A phenylalanine sits on a loop of nucleoside diphosphate kinase, and the 90-residue minibinder described here gathers side chains from its second and fifth helices around that ring.

Target sequence: MERTFIMIKPDGVKRKMIGEIFKRFEQKGYKLESIKSLVPGVEIIRKHYKEHVNKPFYKSLEEFMTSGMVIPMVWSGINIISGARKIAGATNPNDADIGTIRGDYATEVDNNLVHTSDSPKSAEEEINTWFDVSELKSSN

Starting binder: GQFYNFLKRFLKAGNSEEPFFRLIDVVEKYRGKNIEKMVKELKEVVEEYKDDKEFVRNGEEVIELIGNPKLTKEVIREMKQVVYEDAGID

This is the structural model for those sequences.
């Protein structure tokens, strides 16, 4: 079964959107495989965003992502990588359709509530960045 | 919004992204505060590239917009949008 990485960002947690975001993936029929919470350090954020560390505004992105609790998750389901992207909506909330998480609840690109993996390769890397083998649950 | 298409064209207009990124570094340093000092430093960057007339024209337009206190936050927000979308940051 295809797996993806989904993470509720600090703004999603601070705005008390955990339940609403979680509901949208669960109600779609996807299966939660693993979940945790932490306030991330700079090291894991640099690993997660390694392709962007030398780009403009990276310092602001790092400060944002380390500013509070995040909820990393692993989910499984049919075509889930593309399906989770559709549920989340476009990265820029002003381009996100009504009915998506970002289209319904966000207005700014740097406060867009949730992260979802964009490819099978990224999904595997991100799962392994945030979870070790002991934290990955068997599918039920 | 209303500045996005201009900023996107500006990012892509020259032979390199470096001059545009120099302006972004000044903007990030000030974080929308000390607008007069930010504008002074932005003008210094534009002067450094004075032989690039297209960069000077676009840079002066950015300075006029971001130096207006009523527009500063919106211009910064749209600069982030352009950079995040160009980079594919999710």
């Amino acid at each position: 079964m295809e797996r993806t990485f989904i993470m509720i960002k600090p703004d999603g947690v601070k705005r008390k959107m955990i339940g609403e975001i979680f509901k949208r993936f669960e109600q779609k029929g996807y299966k939660l495989e693993s979940i945790k919470s932490l306030v991330p350090g700079v090291e894991i954020i640099r690993k997660h965003y390694k392709e962007h560390v030398n780009k403009p505004f990276y310092k602001s992105l790092e400060e944002f992502m380390t500013s509070g609790m995040v909820i990393p998750m692993v989910w499984s389901g049919i075509n889930i990588i593309s399906g989770a992207r559709k549920i989340a909506g476009a990265t820029n909330p002003n381009d996100a359709d009504i009915g998506t998480i970002r289209g319904d609840y966000a207005t700014e690109v740097d406060n867009n509530l949730v992260h979802t993996s964009d490819s099978p390769k990224s999904a595997e890397e991100e799962i392994n960045t945030w979870f070790d083998v002991s934290e990955l649950k068997s599918s039920n | 919004g209303q500045f996005y298409n201009f900023l996107k064209r500006f990012l892509k207009a020259g032979n390199s992204e470096e001059p545009f990124f120099r302006l972004i570094d000044v903007v990030e340093k000030y974080r929308g505060k000390n607008i007069e000092k930010m504008v002074k430093e932005l003008k210094e960057v534009v002067e450094e590239y004075k032989d690039d007339k297209e960069f000077v024209r676009n840079g002066e337009e950015v300075i006029e917009l971001i130096g207006n206190p009523k527009l500063t936050k919106e211009v910064i927000r749209e600069m982030k949008q352009v950079v995040y979308e160009d980079a594919g940051i999710d």

The phenylalanine is the target's F57, with P56 beside it. Nearby, the binder's C-terminal tail reaches into a pocket lined by the target's K9, R85, R102 and H115. All structures and binding effects here are computed, and none is measured. Each trial mutates the parent sequence, meaning the best design so far.

## Trial 1: M79F

M79F comes out behind in the prediction and is dropped. On helix 5, methionine and phenylalanine both rest against the target's F57. The contacts offer no clear explanation, though a flexible chain may fit there more easily than a rigid ring.

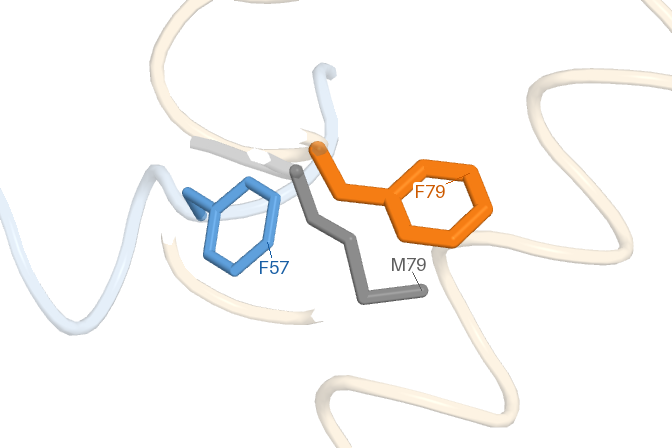
M79F beside the target's F57, with the old side chain in gray, the new one in orange and the target in blue. In every panel, a dashed line is a polar contact in that particular model; the description keeps to bonds found in a majority of the models.

## Trial 2: E28D/A87L

E28D/A87L is predicted to strengthen binding, and both mutations enter the parent sequence. On helix 2, the shorter D28 still touches the target's F57 and hydrogen bonds to S60, but gives up glutamate's bonds to the target backbone. The binder's R31 now engages S60 too. On helix 5, L87 offers the target's K55 more nonpolar surface than alanine did. Either mutation could account for the gain.

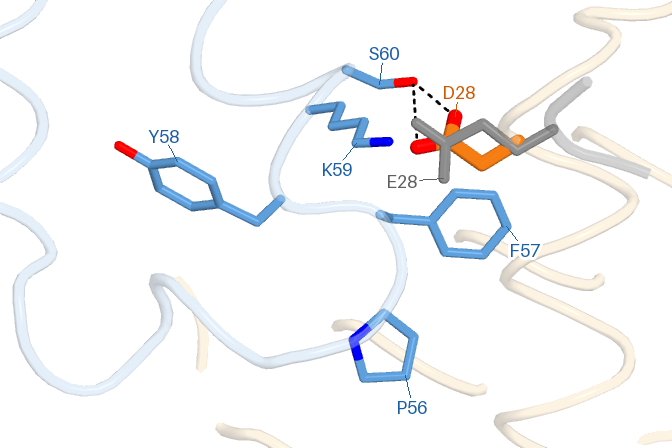
E28D alongside the target's P56 through S60.

## Trial 3: K80Y

K80Y underperforms badly in silico, so lysine stays. This helix 5 residue lies against the target's F57 and forms a salt bridge with D110. Tyrosine cannot supply that positive charge, a plausible cause, but the mutant complex is too uncertain for its contacts to be read.

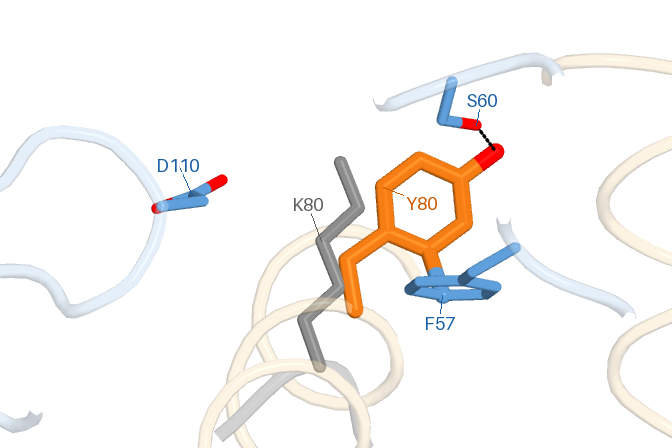
K80Y with the target's F57, S60 and D110.

## Trial 4: E36P/L87A

With E36P/L87A, the modelled interface deteriorates, and neither mutation is kept. Position 36 has no stable contact with the target before or after, while position 87 meets the target's K55 in both forms. Proline may disturb helix 3, or alanine may cover K55 less well; the pair cannot separate these effects.

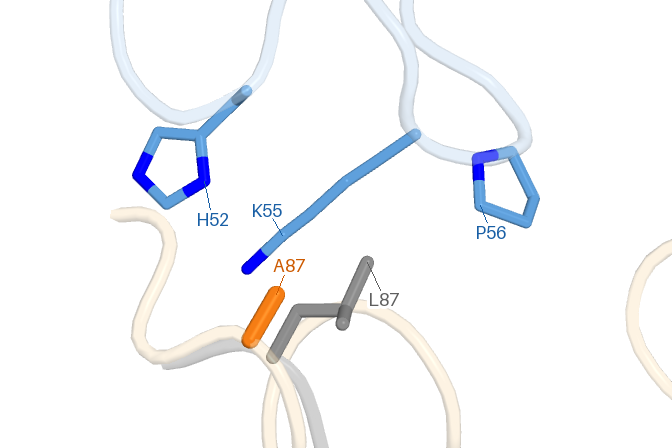
L87A near the target's H52, K55 and P56.

## Trial 5: G88N/D90W

G88N/D90W is predicted to weaken binding and is set aside. The binder's terminal D90 forms salt bridges with the target's R85 and R102, amid hydrogen bonds to K9, Y49, T91, H115 and T116. Tryptophan trades this network for packing against K9, L61, F64, V109 and D110, probably a poor exchange in a positively charged pocket. The binder's N88 only grazes the target, but may share responsibility.

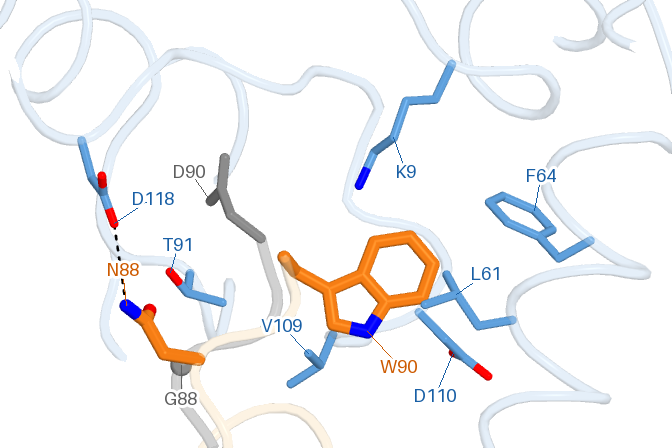
G88N/D90W among target residues including K9, L61, F64, V109 and D110.

## Trial 6: V83S/I89Y

V83S/I89Y comes out far behind in the prediction and is discarded. In the parent sequence, V83 on helix 5 touches the target's F57, and I89 in the tail nestles against H52 and L61. The mutant cannot be placed reliably. Serine may remove useful hydrophobic contact, tyrosine may crowd the tail, or both.

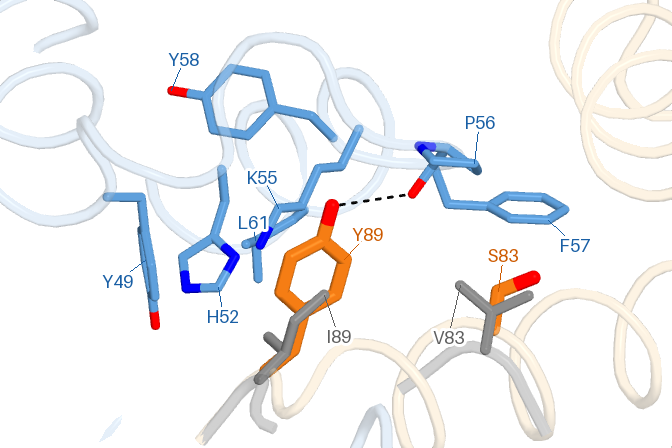
V83S/I89Y with target residues including Y49, H52, F57 and L61.

## Trial 7: D90T

The modelled interface deteriorates sharply with D90T, and aspartate remains. Threonine preserves hydrogen bonds to the target's K9 and H115, but loses the salt bridges to R85 and R102 and the bonds to Y49, T91 and T116. Both neutral replacements tried here suggest that the pocket prefers a carboxylate, with tryptophan's packing perhaps offering partial compensation.

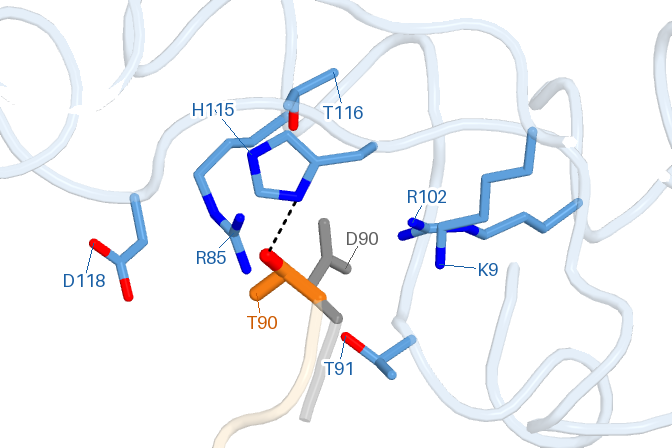
D90T among target residues including K9, R85, R102 and H115.

## Trial 8: D28N

D28N is predicted to weaken binding greatly and is not adopted. Asparagine still touches the target's F57, but the hydrogen bond to S60 disappears, as do the contacts between the binder's R31 and S60. The amide may upset this local polar arrangement, which need not mean that a negative charge is required.

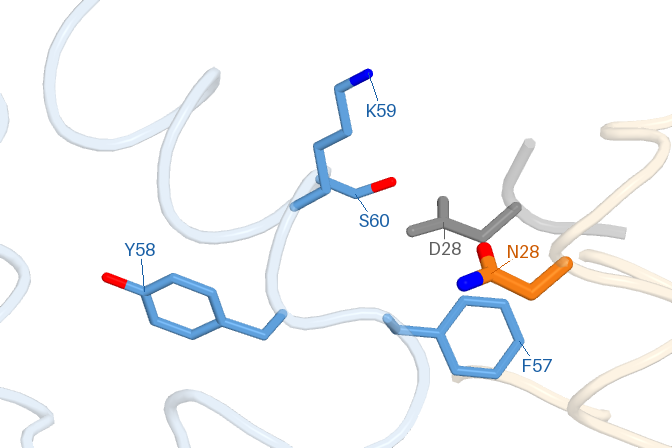
D28N next to the target's F57, Y58, K59 and S60.

## Trial 9: F21Y

F21Y outperforms the parent sequence in silico and is carried forward. Either ring lies against the target's P56, and the added hydroxyl shows no hydrogen bond to the target. Farther along, the binder's D28 and R31 let go of S60: D28 gains contact with P56 and a bond to the F57 backbone, while R31 meets K59. A small repositioning of helix 2 may underlie the benefit.

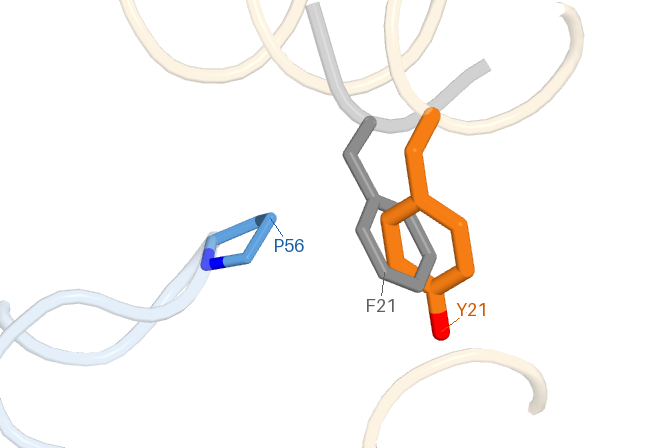
F21Y beside the target's P56.

## Trial 10: R57K

The binder mutation R57K leaves predicted binding about the same, so arginine is retained. Neither side chain makes lasting contact with the target from this spot on helix 4, and the swap conserves the charge.

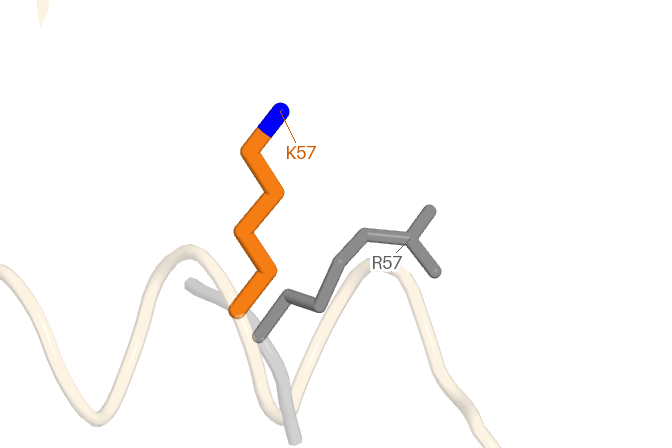
R57K on the binder, with no target residue close enough to be drawn.

## Trial 11: I24A

With I24A, the modelled interface improves, and alanine joins the parent sequence. Isoleucine touched the target's P56 and F57, whereas alanine reaches only P56. Meanwhile, the binder's V27 comes against F57, and its K80 adds packing against D110. Trimming this side chain may let helix 2 settle more comfortably over the loop.

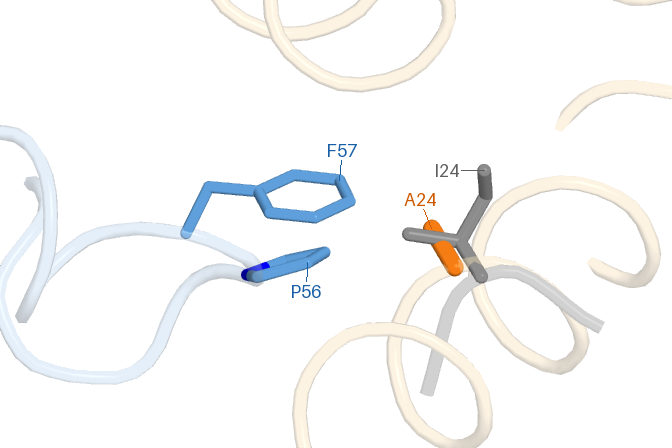
I24A facing the target's P56 and F57.

## Trial 12: I89V

I89V comes out about level in the prediction and is not kept. Valine holds on to the target's H52 and L61 but loses Y49, while the binder's L87 picks up packing and a backbone hydrogen bond with H52. These changes may cancel out.

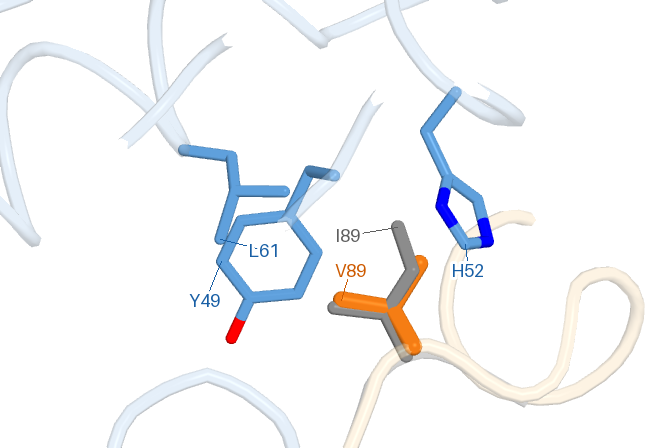
I89V with the target's Y49, H52 and L61.

## Trial 13: I76V

I76V makes no appreciable difference in silico, leaving the parent sequence as it is. Both side chains merely brush the target's F57 from helix 5, so there is probably little contact to lose.

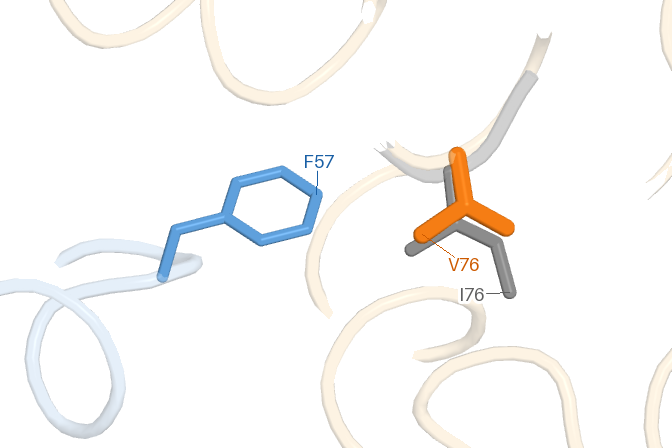
I76V near the target's F57.

## Trial 14: D28A

Predicted binding holds steady with D28A, and aspartate stays. Alanine keeps contact with the target's P56 and F57 while losing the hydrogen bond to the F57 backbone. The carboxylate thus appears dispensable here, despite the large penalty for D28N. That earlier trial used a parent sequence in which D28 bonded to S60, so the difference may reflect context or a problem specific to asparagine.

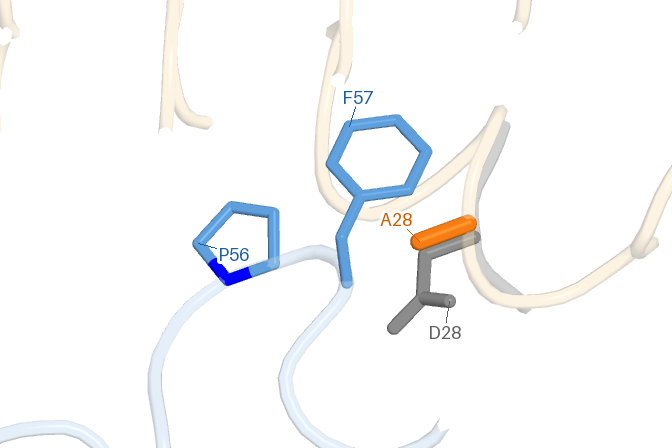
D28A beside the target's P56 and F57.

## Trial 15: R31W/E85I

R31W/E85I underperforms by a wide margin in silico and is dropped. From a binder loop, R31 forms a salt bridge with the target's E63 and, in this parent sequence, again hydrogen bonds to S60. Tryptophan makes no persistent contact. On helix 5, isoleucine touches the target's N92 as glutamate did. Losing the arginine's interactions is a plausible cause, though neither mutation is tested alone.

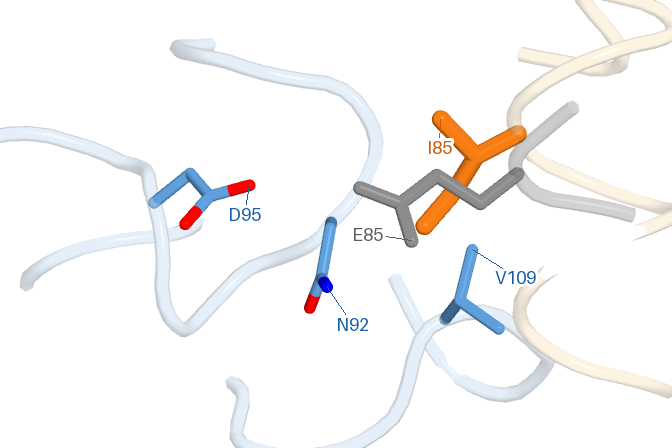
E85I with the target's N92, D95 and V109.

## Trial 16: E85Q

E85Q is predicted to bind about as well as the parent sequence and is not adopted. Glutamine removes a negative charge close to the target's D95 and adds hydrogen bonds to N92 and D95. The contacts look more favorable and do not explain the lack of gain.

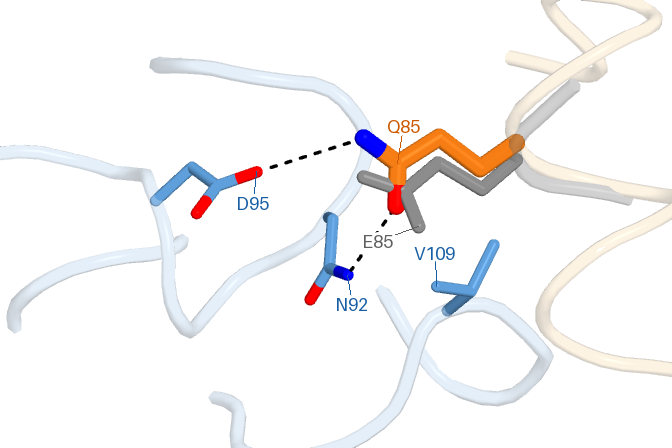
E85Q near the target's N92, D95 and V109.

## What this target wants

The best design carries F21Y/I24A/E28D/A87L. It comes out far ahead of the starting binder in the prediction, and its interface is modelled with confidence.

Final binder: GQFYNFLKRFLKAGNSEEPFYRLADVVDKYRGKNIEKMVKELKEVVEEYKDDKEFVRNGEEVIELIGNPKLTKEVIREMKQVVYEDLGID

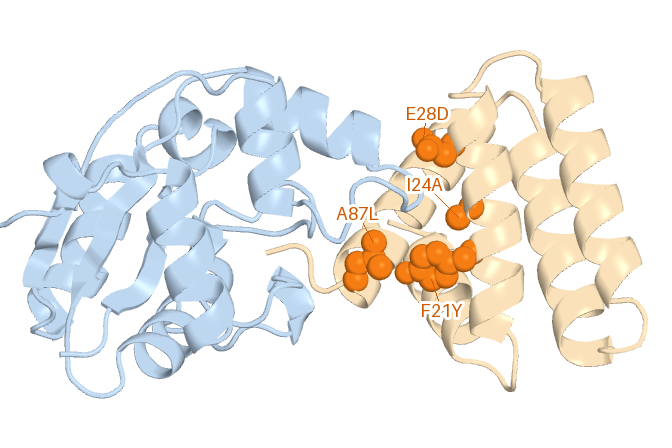
The whole final complex, with the target in pale blue, the binder in pale orange and side chains that differ from the start as orange spheres.

The predictions favor a binder that matches the target's charges. The clearest case is aspartate at binder position 90, facing the target's R85 and R102. Lysine at 80 opposite D110 is also favored, as is arginine at 31 opposite E63, although the latter evidence comes from a double mutation.

Around the target's K55, P56 and F57, the predictions favor a close fit: tyrosine at binder position 21 and a small alanine at 24, with methionine over phenylalanine at 79. Paired mutations tentatively support valine at 83 and leucine at 87. Position 89 accepts isoleucine or valine, 85 accepts glutamate or glutamine, and 28 accepts aspartate or alanine in the final setting.

The changes to avoid, going by these predictions, are neutral replacements for the binder's D90, asparagine at 28, and aromatic rings at 79, 80 and probably 31 and 89.